# Side-chain requirements for a minibinder against a peptidase S9 domain

The site considered here posed a mixed chemical problem. It presented aliphatic and aromatic side chains to be shielded from water, a strand with backbone groups available for hydrogen bonding, and charged residues in neighbouring loops. It belonged to a bacterial peptidase S9 prolyl oligopeptidase catalytic domain-containing protein, of which the sequence studied may be a single domain. Nothing was measured experimentally: all structures and binding effects were computational predictions.

Target sequence: MGHSIGAATLIALAGAQMWLGPGRRVNNITSDSRLTRLSLLAAPTDFFQAPGALDAVKVPILAWVGSADNITPPAQTERIAHAMRDWQTVDVHVTDGAGHFSFMDIVPPQTTEPLLNKQAFLKEYSSEVCKFVVG

Starting minibinder sequence: QNFDSDLGVQPSVTPDDRLVIPVPPSGPPEIDALRKLNKINNSGDDDDDDLKLSLMEKLLKPILKYIPVVKKILDRHDEFLAKKKAQQ

The 88-residue binder met the target through its second strand, the following loop and two helices. Each mutant was made from, and compared with, the best design up to that point, termed the incumbent. All substitutions refer to the binder.

## 1. p.Pro22Thr

Variant p.Pro22Thr was predicted to be strongly affinity-enhancing and became the incumbent. The contacts did not explain the gain. Both residues at this strand position only grazed target Met1, while binder Pro25 and Lys71 lost their packing against target Met104 and Leu13, respectively. Proline lacks an amide hydrogen and restricts the backbone, whereas threonine favours extended conformations, so a better-formed strand was a plausible cause.

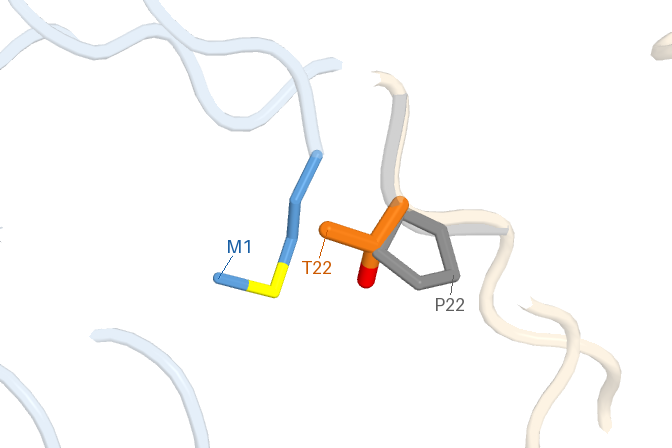
The p.Pro22Thr site beside target Met1, with the old side chain in gray, the new one in orange and the target in blue. Each close-up shows one of several predicted models, with close polar atoms joined by dashes; the description keeps to bonds found in a majority of the models.

## 2. p.Leu59Phe and p.Ile63Ala

The prediction for p.Leu59Phe with p.Ile63Ala, both in the second helix, was reduced affinity, and the pair was discarded. Phe59 retained leucine's contacts with target Ile5 and Phe47. Ile63 had rested against target Ile5, Thr9, Met18 and Phe47, whereas alanine made only a backbone hydrogen bond to Thr9. Uncovering this largely nonpolar patch probably contributed, although neither substitution was tested alone.

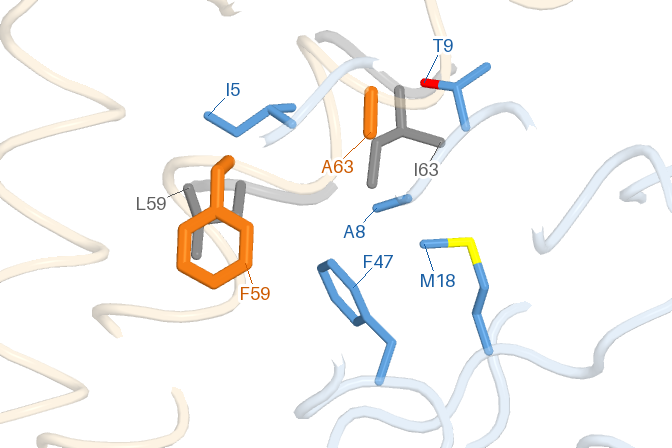
Substitutions p.Leu59Phe and p.Ile63Ala among target Ile5, Thr9, Met18 and Phe47.

## 3. p.Ser5Glu and p.Glu30Gln

The modelled complex bearing p.Ser5Glu and p.Glu30Gln was likely no different in affinity from that of the incumbent, which was retained. Binder loop position 5 made no persistent target contact with either side chain. In the first helix, Glu30 also lacked a steady partner in the incumbent, and glutamine merely brushed target Ile5, suggesting that charge mattered little at these positions.

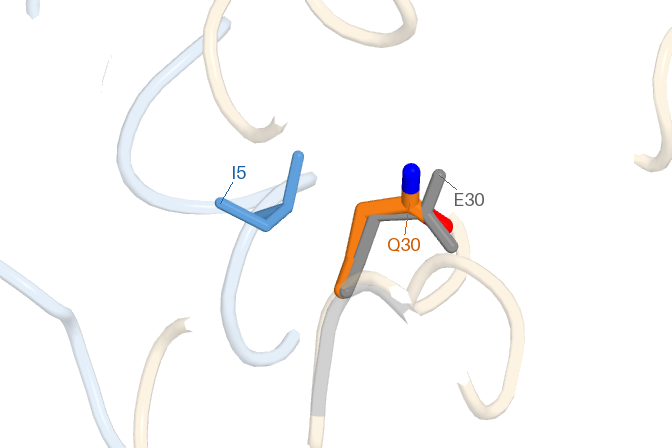
Substitution p.Glu30Gln beside target Ile5.

## 4. p.Tyr66Gln

Substitution p.Tyr66Gln gave a much worse predicted binder and was rejected. Tyr66, in the second helix, had lain against target Thr9. The mutant could not be placed reliably on the target, so its contacts remained unknown. The aromatic ring may have supplied a broad packing surface, or supported the binder's fold, in a way that flexible, polar glutamine could not.

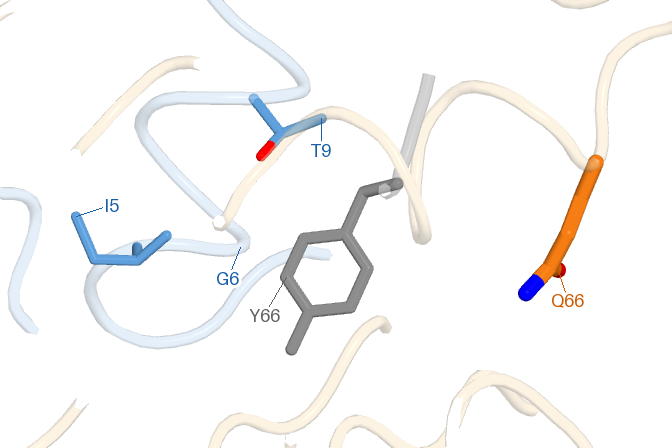
Variant p.Tyr66Gln laid onto the earlier design's pose, with target Ile5, Gly6 and Thr9.

## 5. p.Arg18Leu and p.Ile21Lys

The strand variant combining p.Arg18Leu and p.Ile21Lys was computed to be strongly affinity-lowering and was dropped. Arg18, despite lying near the like-charged target Arg37, had hydrogen-bonded to the backbone of target Val133 and Val134. Ile21 had paired its backbone with that of target Met1. Both replacements made only glancing contact with Met1, and the binder shifted, gaining second-helix contacts with target Ile5, Leu10 and Leu35. Lost strand anchoring seemed the likely cause, but could not be assigned to either substitution.

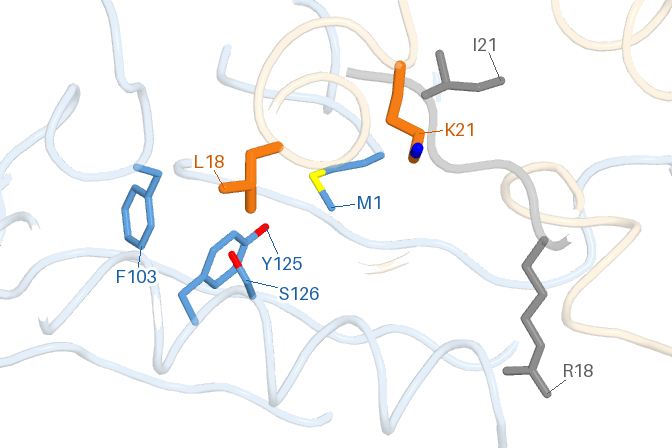
Substitutions p.Arg18Leu and p.Ile21Lys, with the old binder laid onto the new pose near target Met1, Phe103, Tyr125 and Ser126.

## 6. p.Lys58Phe

The computed effect of p.Lys58Phe was affinity-neutral, leaving the incumbent in place. Neither residue at this second-helix position engaged the target consistently, although binder Pro25 regained contact with target Met104. The added ring presumably had no target surface to bury.

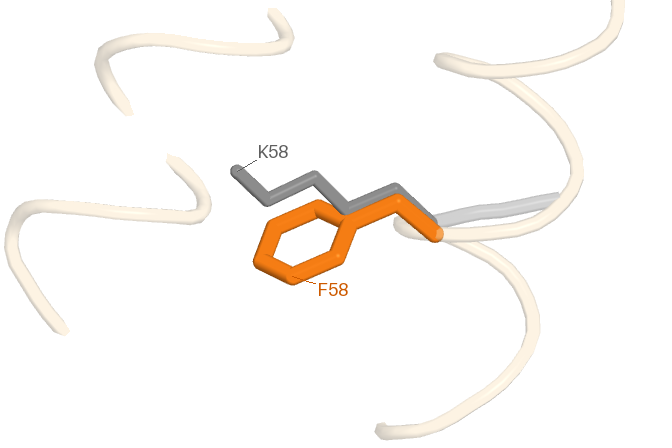
The p.Lys58Phe site, with no target residue near enough to be drawn.

## 7. p.Pro25Thr

With p.Pro25Thr, the complex was expected to be about as tight as before, and the substitution was not kept. Threonine preserved this loop residue's packing against target His3, adding a backbone hydrogen bond with it and a hydrogen bond to target Ser4. These bonds may only have repaid the costs of dehydrating polar groups and giving up proline's rigidity.

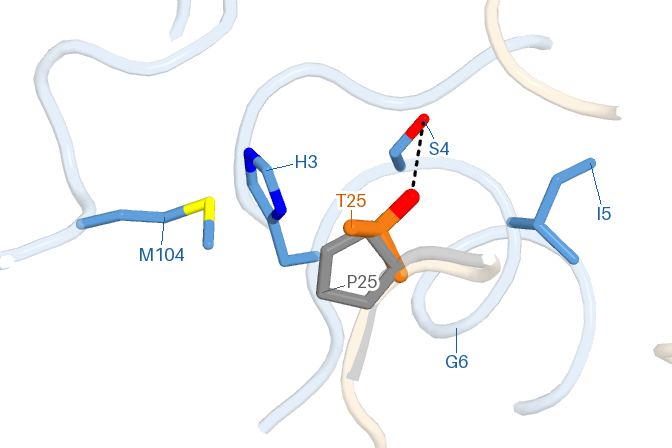
Substitution p.Pro25Thr alongside target His3, Ser4 and Met104.

## 8. p.Leu60Phe and p.Asp75Lys

Together, p.Leu60Phe and p.Asp75Lys produced no appreciable change in predicted binding, so the incumbent stood. In the second helix, Phe60 kept leucine's contacts with target Met18, Leu20 and Val26 and also reached Ile29. Lys75 gave up aspartate's salt bridge to target Arg34, and the bridge from binder Lys71 to target Asp32 also disappeared. Either added packing offset the lost ion pairs, or neither mattered much.

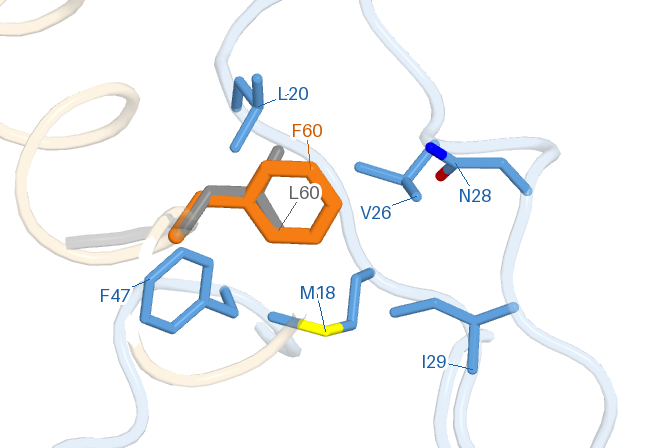
Substitution p.Leu60Phe among target Met18, Leu20, Val26 and Ile29.

## 9. p.Ile21Leu and p.Ile63Val

The variant carrying p.Ile21Leu and p.Ile63Val was predicted to be affinity-preserving and was not adopted. Leu21 maintained the strand's backbone hydrogen bond with target Met1. Val63, one carbon smaller than isoleucine, lost target Phe47 but still met Ile5, Thr9 and Met18. Both positions apparently tolerated modest changes of shape among branched aliphatic residues.

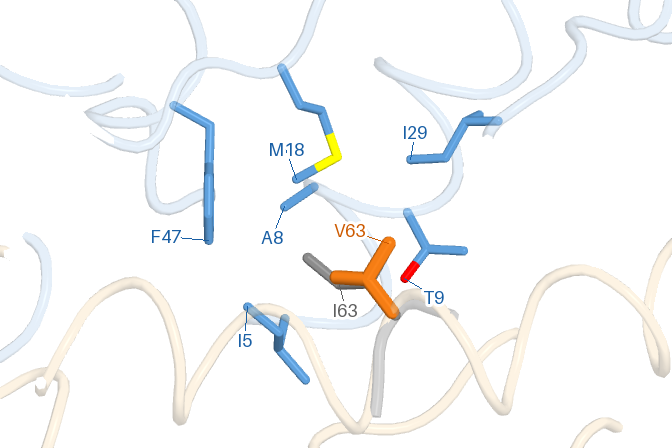
Substitution p.Ile63Val with target Ile5, Thr9, Met18 and Phe47.

## 10. p.Ile67Val

The prediction for p.Ile67Val was affinity-neutral, and isoleucine was retained. Valine occupied the same second-helix site against target Leu13 and Ile29, so the extra carbon appeared dispensable. Elsewhere, binder Leu60 lost target Met18, while binder Pro25 and Tyr66 gained target Met104 and Gly6, respectively.

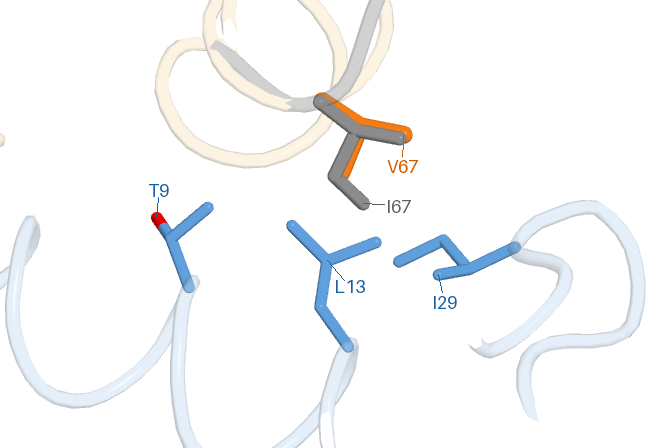
Substitution p.Ile67Val near target Thr9, Leu13 and Ile29.

## 11. p.Val23Thr and p.Leu59Val

The modelled complex bearing p.Val23Thr and p.Leu59Val was likely neither tighter nor looser, and the incumbent remained. Val23 had paired with the backbone of target Met1 and His3 and contacted Gly6 and Leu10. Threonine, similarly shaped, still hydrogen-bonded to Met1 and His3 but exchanged target Leu10 for Gly2. Val59 kept leucine's partners, target Ile5 and Phe47. Largely conserved geometry probably explained the tolerance.

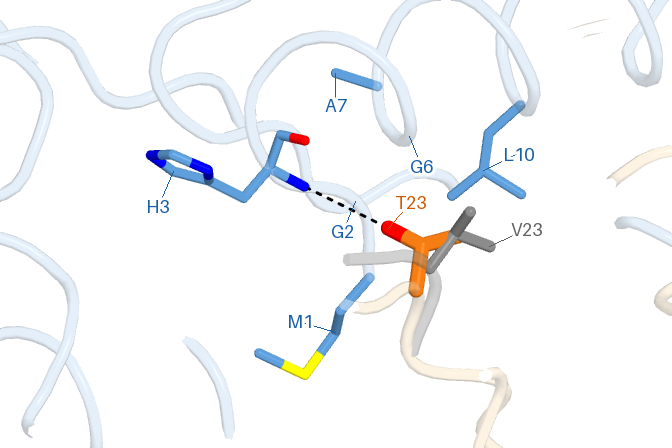
Substitution p.Val23Thr with target Met1, Gly2, His3, Gly6 and Leu10.

## 12. p.Val23Gln and p.Leu60Tyr

Combining p.Val23Gln with p.Leu60Tyr gave a worse predicted binder, which was set aside. Gln23 added contact with target Gly2 but lost the backbone bond to target His3, and binder Pro25 also lost its packing there. Tyr60 kept leucine's contacts, reached target Ile29 and hydrogen-bonded to target Asn28. Since threonine and phenylalanine had been tolerated at these respective positions, either the loss of β-branching in the strand or burial of the tyrosine hydroxyl might have been responsible.

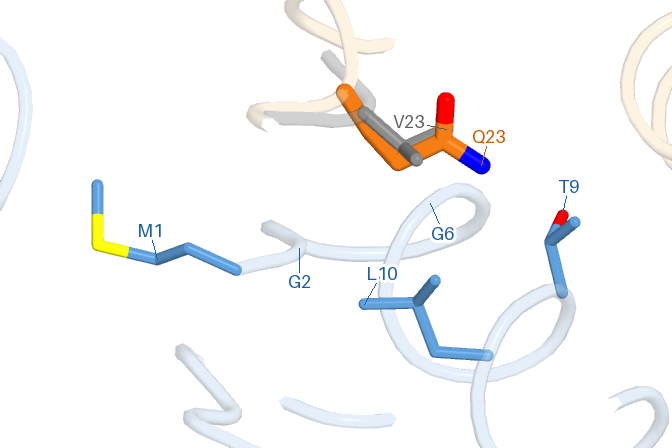
Substitution p.Val23Gln beside target Met1, Gly2, Gly6 and Leu10.

## 13. p.Ser26Met and p.Ile63Gln

The variant with p.Ser26Met and p.Ile63Gln was computed to be affinity-lowering and was not carried forward. In the loop, methionine settled against target Ile5, which serine had only skimmed. Gln63 formed hydrogen bonds to target Thr9 but relinquished target Met18 and Phe47. Taken with the alanine and valine mutants, this suggested that position 63 needed nonpolar bulk, although each comparison included a second substitution.

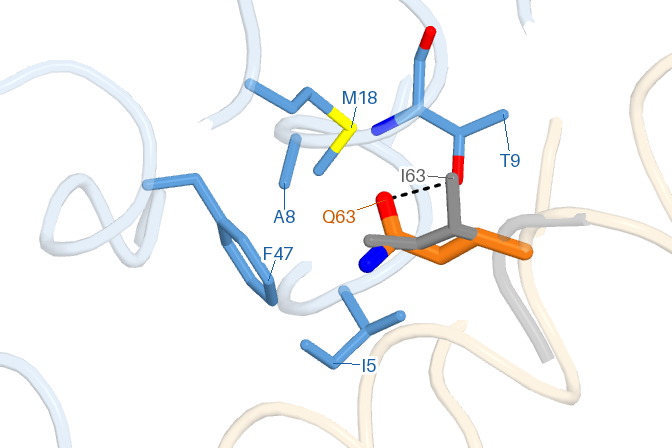
Substitution p.Ile63Gln amid target Ile5, Thr9, Met18 and Phe47.

## 14. p.Glu57Gln

For p.Glu57Gln, the computed effect on affinity was neutral, and the incumbent was unchanged. Both side chains at this second-helix position made only marginal contact with target Leu20. Glutamate had formed no salt bridge with the target, so removing its charge presumably cost little.

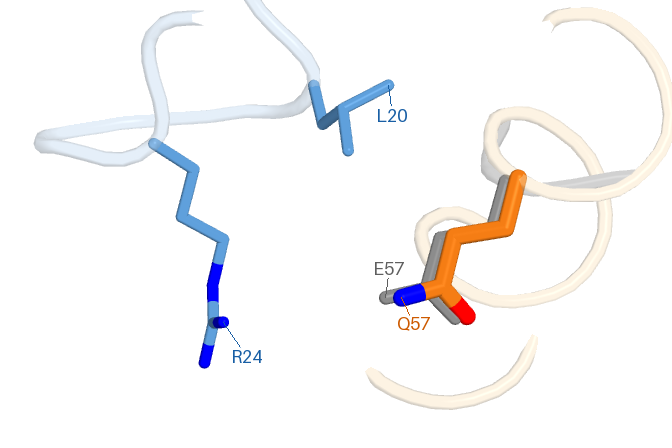
Substitution p.Glu57Gln near target Leu20 and Arg24.

## 15. p.Ser26Gly and p.Ser54Lys

The complex bearing p.Ser26Gly and p.Ser54Lys was predicted to be tighter, and this mutant became the incumbent. Direct contacts hardly changed: position 26 still grazed target Ile5, and position 54, in the second helix, still lacked a stable partner. However, binder Pro24 gained a backbone hydrogen bond with target Gly6, and binder Glu30 and Tyr66 met target Ile5 as binder Leu59 left it. Glycine may have let the loop settle closer, or lysine may have stabilised the helix; their contributions were not separated.

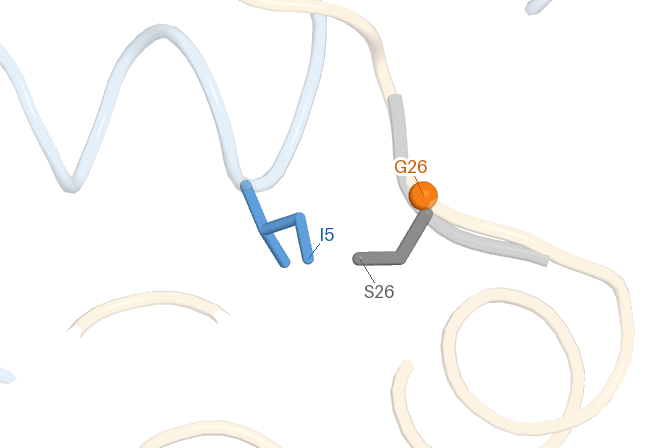
Substitution p.Ser26Gly next to target Ile5.

## 16. p.Leu64Arg

Substitution p.Leu64Arg left predicted binding essentially unchanged and was not retained. This second-helix residue traded nonpolar contact with target Ile29 for a hydrogen bond to the backbone of target Asn27. Binder Lys71 also gained a bond to the backbone of target Ser31, while binder Leu60 lost target Leu20. The polar gains may have balanced the lost packing.

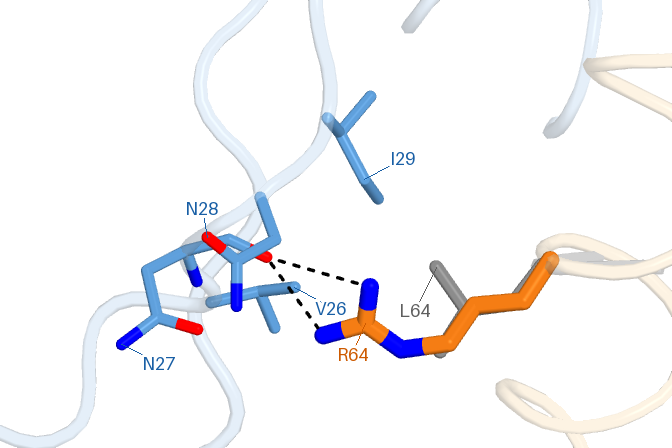
Substitution p.Leu64Arg alongside target Val26, Asn27, Asn28 and Ile29.

## The resulting design and the preferences of the site

The best design was mutant 15, which carried p.Pro22Thr, p.Ser26Gly and p.Ser54Lys. It was predicted to bind far better than the starting design, and its interface was modelled with confidence.

Final sequence: QNFDSDLGVQPSVTPDDRLVITVPPGGPPEIDALRKLNKINNSGDDDDDDLKLKLMEKLLKPILKYIPVVKKILDRHDEFLAKKKAQQ

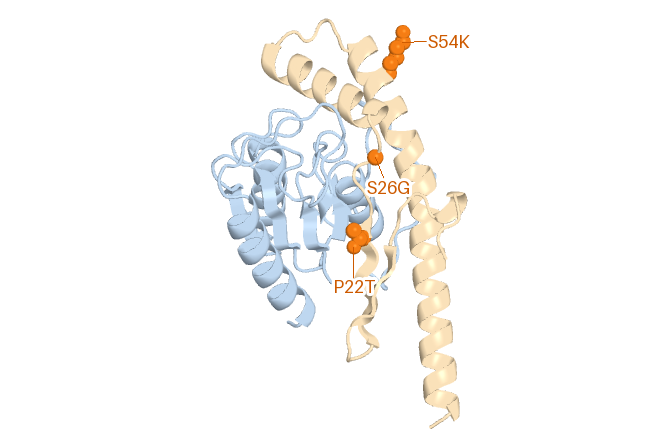
The whole final complex, with the target in pale blue, the binder in pale orange and side chains that differ from the start as orange spheres.

The predictions favoured a binder strand whose positions 21 and 23 paired with the backbone of target Met1 and His3, with Arg18 reaching the backbone of target Val133 and Val134. Isoleucine or leucine suited position 21, and valine or threonine suited position 23. Threonine in place of proline at 22 was the only gain traced to a single substitution, while Gly26 and Lys54 were favoured as a pair.

Along the second helix, the models favoured tyrosine at 66 against target Ile5 and Thr9, a branched aliphatic residue at 63 over target Met18, and nonpolar residues at 59, 60 and 67 against target Phe47, Val26 and Leu13, respectively. First-helix contacts from binder Ile31, Leu34, Asn38 and Asn41 persisted, but those residues were never varied.

The predictions argued most strongly against glutamine at 66 and against Leu18 combined with Lys21. Alanine or glutamine at 63 and glutamine at 23 were also disfavoured, though only in double mutants. Extra hydrogen bonds did not reliably improve predicted affinity, and the site appeared best served by intact strand pairing together with nonpolar cover of its hydrophobic surface.